# Shaping a minibinder for surfactant protein B

A tryptophan sits in a loop of the saposin B-type domain of bovine pulmonary surfactant-associated protein B, offering a broad ring for packing and a nitrogen for hydrogen bonding. This domain is our target, and a 78-residue minibinder meets it with its second and third helices. All structures here are computed rather than measured, so every effect on binding is a prediction.

Target sequence: QDSDCQLCMFVTTQAGNSSEQATPQAMRQACLGTWLDRQKCERFVEENAPRLQTLVSSGWDAHMACQALGTCAAPF

Starting binder: SLPVDEQVELIERLAKLAVENGSTALVKQALDVYLEAYPEADRKANNTSSPKERARYEELMKRATKTMLDAFNALAAQ

Predicted starting complex, target first:
Amino acid sequence: QDSDCQLCMFVTTQAGNSSEQATPQAMRQACLGTWLDRQKCERFVEENAPRLQTLVSSGWDAHMACQALGTCAAPF
Amino acid sequence: SLPVDEQVELIERLAKLAVENGSTALVKQALDVYLEAYPEADRKANNTSSPKERARYEELMKRATKTMLDAFNALAAQ
């Protein structure tokens, strides 16, 4: 659970920094730089990138986006 | 599939109920509608030659996003 939240936050933040649209390609590229399990990162991106792209490109910050998808715990 | 404007109205109704009832389930339902509606509105805004139509879809996108962020923040404050 903590590693899923860390992966989501990392790929979302890195993709937003490297691409104005936070594209799935930018998220896959971010997995090359992770200190976490690269295969897990790549599977995570394959499953979640379209939804993350929608959230980030519409203005959600990375933490809130990851809470919305359930990968990070929400306070509610 | 509903037209985008009806999807945004549904988001607004679900989000209001979610906040009124403190319901995680209802805000997640609103989120499911949002994740479908926002990309569709974006696509329609980018595929029209009408400035009025583009502005309408962009306004729907802004309304939906504000509604969702406000609902998440309101639930977090409860």
């Amino acid at each position: 659970q903590d590693s899923d939240c860390q992966l989501c936050m990392f790929v979302t933040t890195q993709a937003g920094n490297s691409s104005e649209q936070a594209t799935p390609q930018a998220m896959r590229q971010a997995c090359l730089g992770t200190w976490l399990d690269r295969q897990k990162c790549e599977r995570f991106v394959e499953e979640n990138a379209p939804r993350l792209q929608t959230l980030v490109s519409s203005g959600w910050d990375a933490h809130m986006a990851c809470q919305a998808l359930g990968t990070c715990a929400a306070p509610f | 599939s509903l037209p985008v404007d009806e999807q945004v109205e549904l988001i607004e109704r679900l989000a209001k109920l979610a906040v009124e009832n403190g319901s995680t389930a209802l805000v997640k339902q609103a989120l499911d509608v949002y994740l479908e509606a926002y990309p569709e509105a974006d696509r329609k805004a980018n595929n029209t030659s009408s400035p009025k139509e583009r502005a309408r879809y962009e306004e729907l996108m802004k309304r939906a996003t504000k509604t969702m962020l406000d609902a998440f923040n309101a639930l977090a404050a409860q």

Each design modifies the working design, meaning the best so far, which is initially the starting binder.

## Design 1: Leu69Phe

Binder Leu69, on helix 3, rests against target Trp60 and Met64. Is the Leu69Phe variant predicted to hold onto the target as well as before?

Result: No, it is predicted to hold on less well, and leucine stays. Phenylalanine reaches the same partners, and binder Ala76 picks up target Pro75. These contacts do not explain the loss, though a rigid ring may fit awkwardly here.

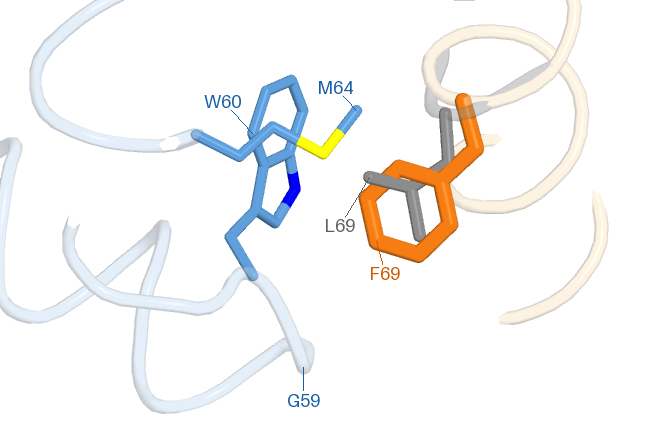
Leu69Phe, with the old side chain in gray, the new one in orange, and target Gly59, Trp60 and Met64 in blue. Throughout, dashed lines are the polar contacts of just the one model drawn; only those that persist from model to model count as bonds in the text.

## Design 2: Val27Ile/Leu31Ala

On binder helix 2, Val27 grazes target Phe76, while Leu31 lies against target Trp60 and Ala68. If we make Val27Ile/Leu31Ala, do we lose predicted affinity?

Result: No, predicted affinity is roughly kept, and the working design stands. Ile27 makes fuller contact with target Phe76, whereas Ala31 only brushes target Ala68, which binder Lys28 now meets. Added packing may offset what the smaller alanine gives up, or both changes may matter little.

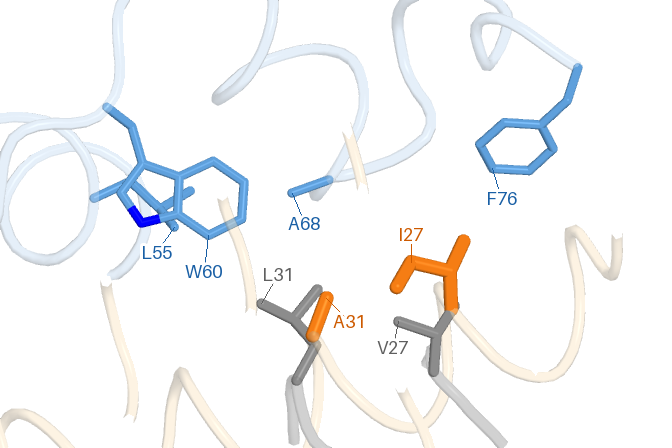
Val27Ile/Leu31Ala beside target Leu55, Trp60, Ala68 and Phe76.

## Design 3: Thr65His

Binder Thr65, on helix 3, touches target Ser58. How would you characterise the predicted outcome of Thr65His?

Result: Impaired binding in the model, so threonine remains. Histidine hydrogen-bonds to the backbone of target Ser58 and leans on Gly59 and Trp60. However, binder Tyr34 loses target Leu55, and binder Phe72 loses target Met64. Accommodating the ring may cost more in packing than the new bond repays.

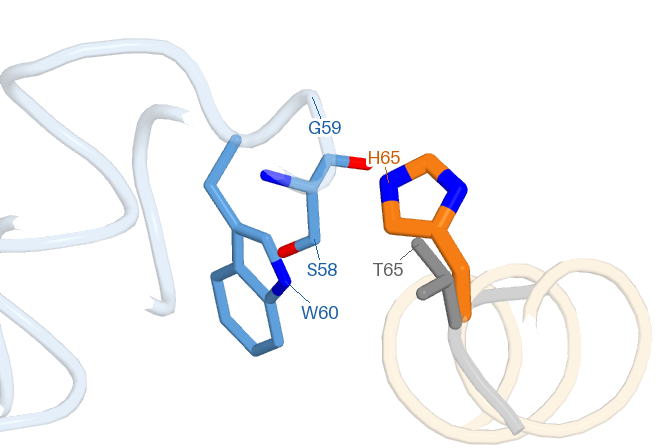
Thr65His beside target Ser58, Gly59 and Trp60.

## Design 4: Leu35Asn/Leu75Met

Binder Leu35, on helix 2, nestles against target Arg51, Thr54 and Leu55, and binder Leu75, on helix 3, meets target Phe76. If we swap in Leu35Asn/Leu75Met, is the binder expected to hold on any differently?

Result: Yes, its predicted hold is far weaker, and both leucines stay. The binder cannot be placed reliably, so its new contacts are unknown. A polar asparagine plausibly spoils the nonpolar packing at position 35, but the methionine could share the blame.

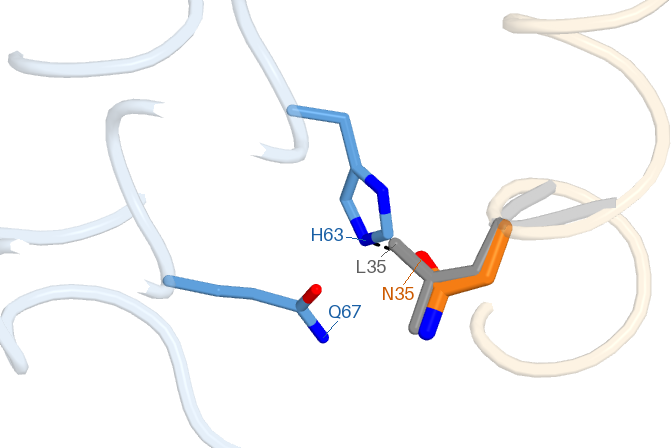
Leu35Asn, with the old binder laid onto the new pose, beside target His63 and Gln67.

## Design 5: Tyr38Ile/Asn46Lys

On binder helix 2, Tyr38 lies against target Thr54 and Ser58, while Asn46 has no consistent partner. Is the prediction a gain, a loss or no change from Tyr38Ile/Asn46Lys?

Result: A predicted gain, and this becomes the working design. Ile38 keeps only target Thr54, and Lys46 just reaches target Gln21. The compact isoleucine may suit the threonine's methyl group better than a bulky ring does, although neither change is tested alone.

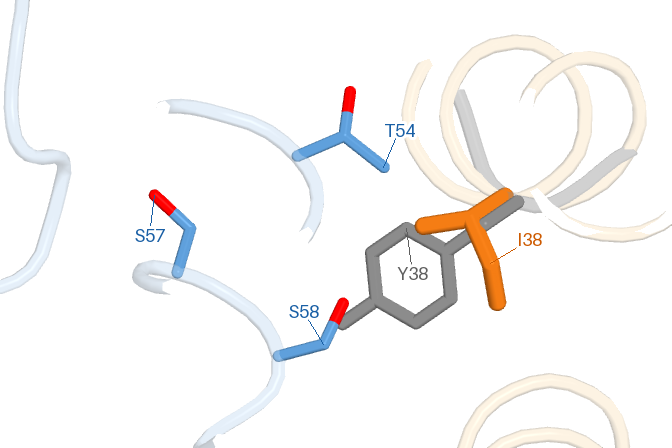
Tyr38Ile beside target Thr54, Ser57 and Ser58.

## Design 6: Ala76Trp

Near the end of helix 3, binder Ala76 now touches target Pro75. Does the Ala76Trp variant still hold onto the target as well in the model?

Result: No, its modelled hold weakens, so alanine is retained. Tryptophan spreads across target Met64, Gln67, Pro75 and Phe76, which on contacts alone would look helpful. It may crowd a patch that binder Phe72 already partly occupies.

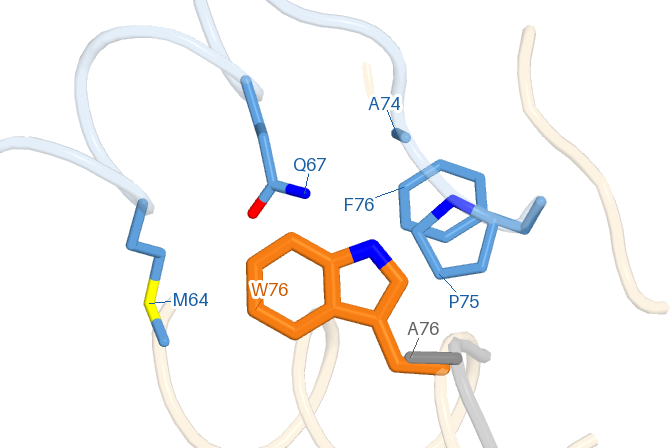
Ala76Trp beside target Met64, Gln67, Pro75 and Phe76.

## Design 7: Val27Met

Binder Val27 makes only glancing contact with target Phe76. If we make Val27Met, should we expect to lose affinity?

Result: Yes, computed affinity falls, and the change is dropped. Methionine settles against target Phe76, while binder Phe72 trades target Ala68 for Gln67 and Pro75. The contacts offer no clear cause, but one possibility is the cost of holding a long, flexible chain still.

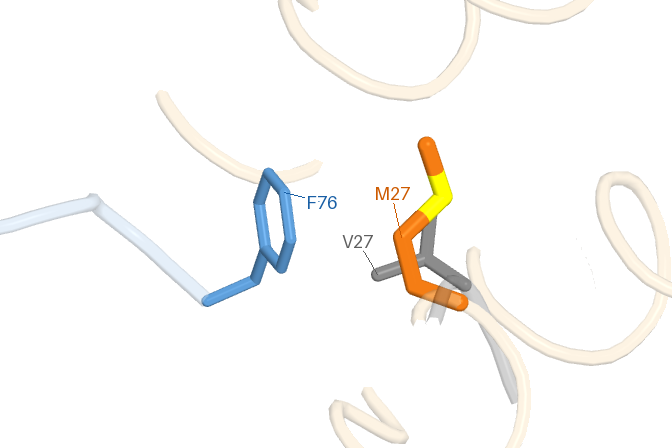
Val27Met beside target Phe76.

## Design 8: Leu69Lys

Binder Leu69 offers a purely nonpolar surface to target Trp60 and Met64. How would you describe the computed outcome of Leu69Lys?

Result: Essentially unchanged binding is predicted, so leucine is kept. Lysine retains both partners and hydrogen-bonds to the backbone of target Gly59. Binder Asp32 gains a salt bridge to target Arg51, but binder Tyr34 and Thr65 each give up some packing. Lysine's pliable hydrocarbon stem probably stands in for leucine better than the phenylalanine ring can.

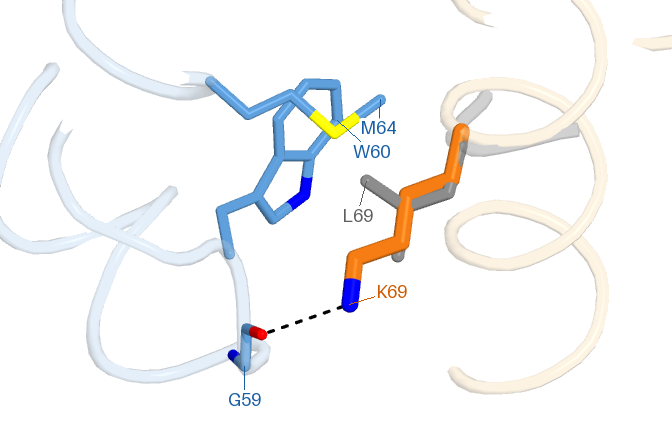
Leu69Lys beside target Gly59, Trp60 and Met64.

## Design 9: Val27Met/Ile38Asn

Along binder helix 2, Val27 skims target Phe76 and Ile38 rests on target Thr54. If we swap in Val27Met/Ile38Asn, does the predicted hold differ?

Result: Yes, the binder is predicted to lose much of its hold, and neither change is kept. Met27 meets target Phe76, and Asn38 touches target Thr54 and hydrogen-bonds to Ser58. Yet binder Leu35 loses target Arg51 and Thr54, and binder Pro39 also leaves Thr54. Since Val27Met alone does less harm, asparagine likely adds to the damage by unsettling this nonpolar stretch.

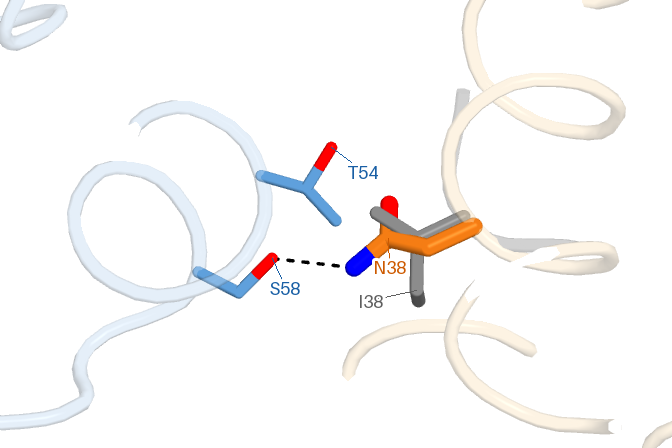
Ile38Asn beside target Thr54 and Ser58.

## Design 10: Thr24Ala

In the working design, Thr24 on helix 2 scarcely reaches target Phe76. Should we expect a gain, a loss or no change from Thr24Ala?

Result: A slight predicted gain, and Ala24 joins the working design. Alanine sits against target Phe76, perhaps because a smaller side chain without a hydroxyl lets the aromatic residue approach more comfortably.

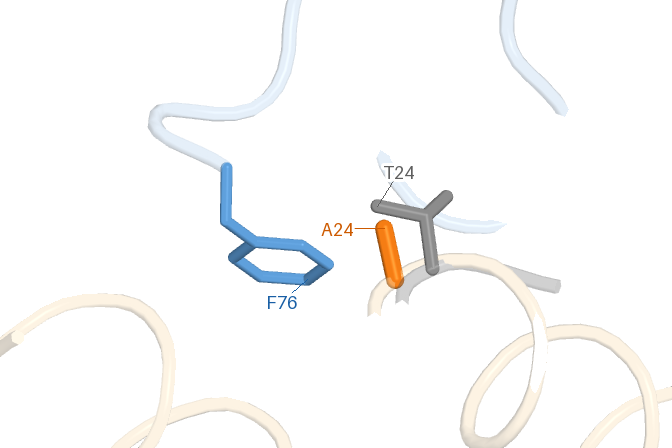
Thr24Ala beside target Phe76.

## Design 11: Leu31Val/Phe72Ile

Binder Leu31 contacts target Trp60 and Ala68. From helix 3, binder Phe72 touches both of those as well as target Met64 and Phe76. Is the Leu31Val/Phe72Ile variant expected to hold on as well as before?

Result: No, it is expected to hold on less well, and the pair is set aside. Val31 loses target Trp60, Ile72 loses target Ala68, and target Ser58 parts from binder Tyr34 and Thr65. Shrinking both side chains may leave the interface underfilled.

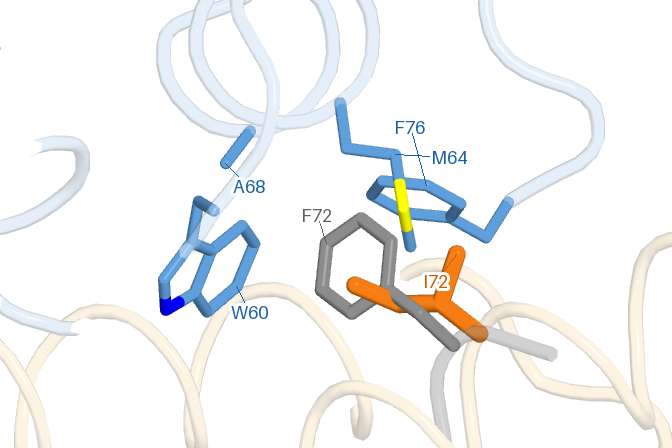
Phe72Ile beside target Trp60, Met64, Ala68 and Phe76.

## Design 12: Leu31Val

Binder Leu31 spans target Trp60 and Ala68. If we make Leu31Val alone, do we lose computed affinity?

Result: No, computed affinity is about the same, and the working design keeps leucine. Valine again touches only target Ala68, so reaching Trp60 from here seems dispensable. This points to Phe72Ile, alone or together with the valine, as the source of the previous loss.

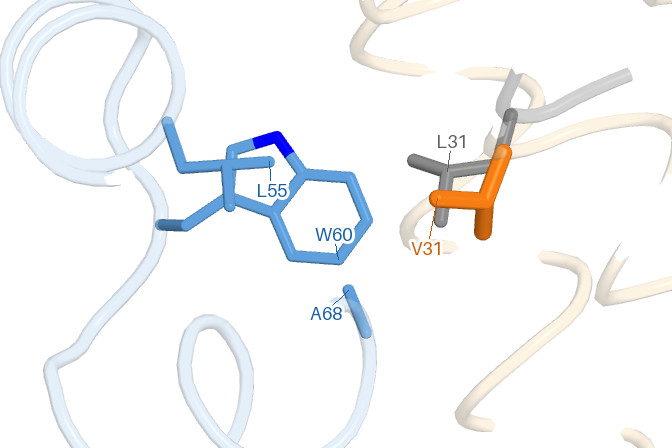
Leu31Val beside target Leu55, Trp60 and Ala68.

## Design 13: Val27Phe/Glu40Arg

On binder helix 2, Val27 now rests against target Phe76, while Glu40 makes no lasting contact. How would you characterise the modelled outcome of Val27Phe/Glu40Arg?

Result: Slightly improved binding is predicted, and both changes enter the working design. Phe27 lies against target Phe76, and Arg40 finds no regular partner. Binder Phe72 shifts from target Trp60 and Ala68 toward Gln67 and Pro75. Contact between aromatic rings may help, but a longer-range effect of the charge reversal cannot be excluded.

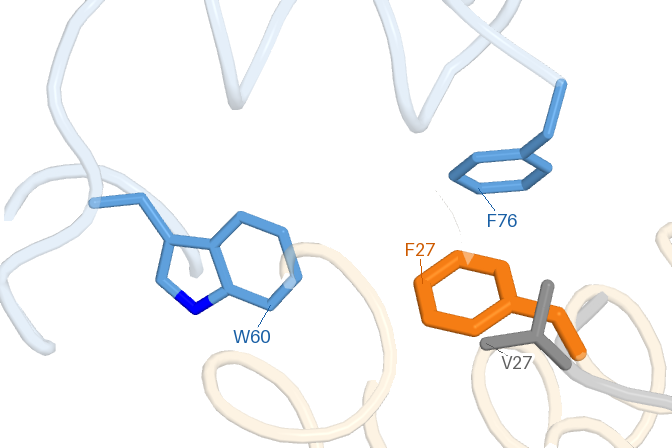
Val27Phe with target Trp60 and Phe76.

## Design 14: Thr65His/Phe72Met

On binder helix 3, Thr65 touches target Ser58, and Phe72 covers target Met64, Gln67, Pro75 and Phe76. If we swap in Thr65His/Phe72Met, does the modelled binder hold on any differently?

Result: Yes, its predicted hold loosens, and the working design stands. His65 again bonds to the backbone of target Ser58, while Met72 gains target Trp60 and Ala68 but loses Pro75. Histidine is already unfavorable by itself in Design 3, so methionine's share is uncertain.

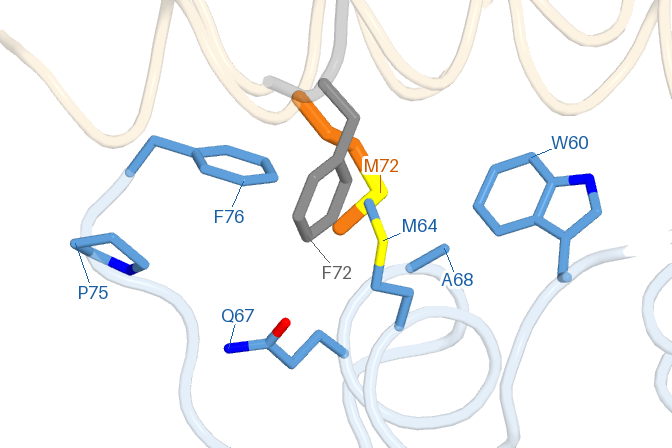
Phe72Met among target Trp60, Met64, Gln67, Ala68, Pro75 and Phe76.

## Design 15: Phe27His/Phe72Met

Binder Phe27 and Phe72 both meet target Phe76, and Phe72 also reaches target Met64, Gln67 and Pro75. Is a gain, a loss or no change predicted from Phe27His/Phe72Met?

Result: A predicted loss, so both phenylalanines stay. His27 still touches target Phe76, Met72 exchanges target Pro75 for Ala68, and binder Thr65 leaves target Ser58. A more polar ring and a flexible chain may cover this nonpolar patch less well, though their effects cannot be separated.

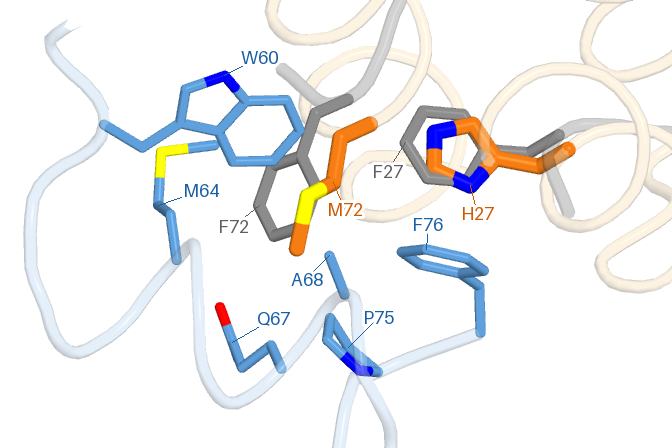
Phe27His/Phe72Met among target Trp60, Met64, Gln67, Ala68, Pro75 and Phe76.

## Thr24Ala/Val27Phe/Tyr38Ile/Glu40Arg/Asn46Lys

Design 13 is the best overall, and it is predicted to bind far better than the starting binder.

Final sequence: SLPVDEQVELIERLAKLAVENGSAALFKQALDVYLEAIPRADRKAKNTSSPKERARYEELMKRATKTMLDAFNALAAQ

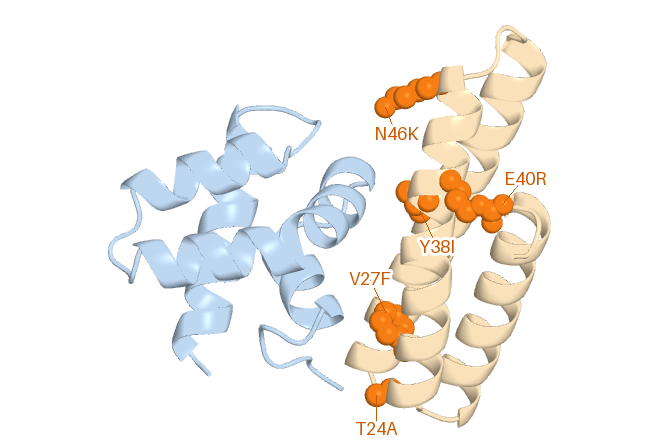
The whole final complex, with the target in pale blue, the binder in pale orange and the side chains that differ from the start as orange spheres.

## What this target wants

The predictions favor a largely nonpolar face. Binder Tyr34, Met68 and Leu69 surround target Trp60, with the tyrosine hydrogen-bonding to target Ser58 and Trp60. Of these, only position 69 is varied, and it accepts leucine or lysine. Nearby, binder position 31 takes leucine or valine.

Around target Thr54, the favored binder residues are the aliphatic Leu35 and Ile38, alongside Pro39. Around target Phe76, they are a small Ala24, aromatic Phe27 and Phe72, and Leu75. Several of these preferences rest on paired changes.

The predictions argue against extra bulk from His65, Phe69 or Trp76 in the binder, and against Met27. Less directly, they discourage asparagine at binder positions 35 and 38, and any loss of the Phe72 ring. Overall, they favor preserving well-fitted packing over adding a hydrogen bond at its expense.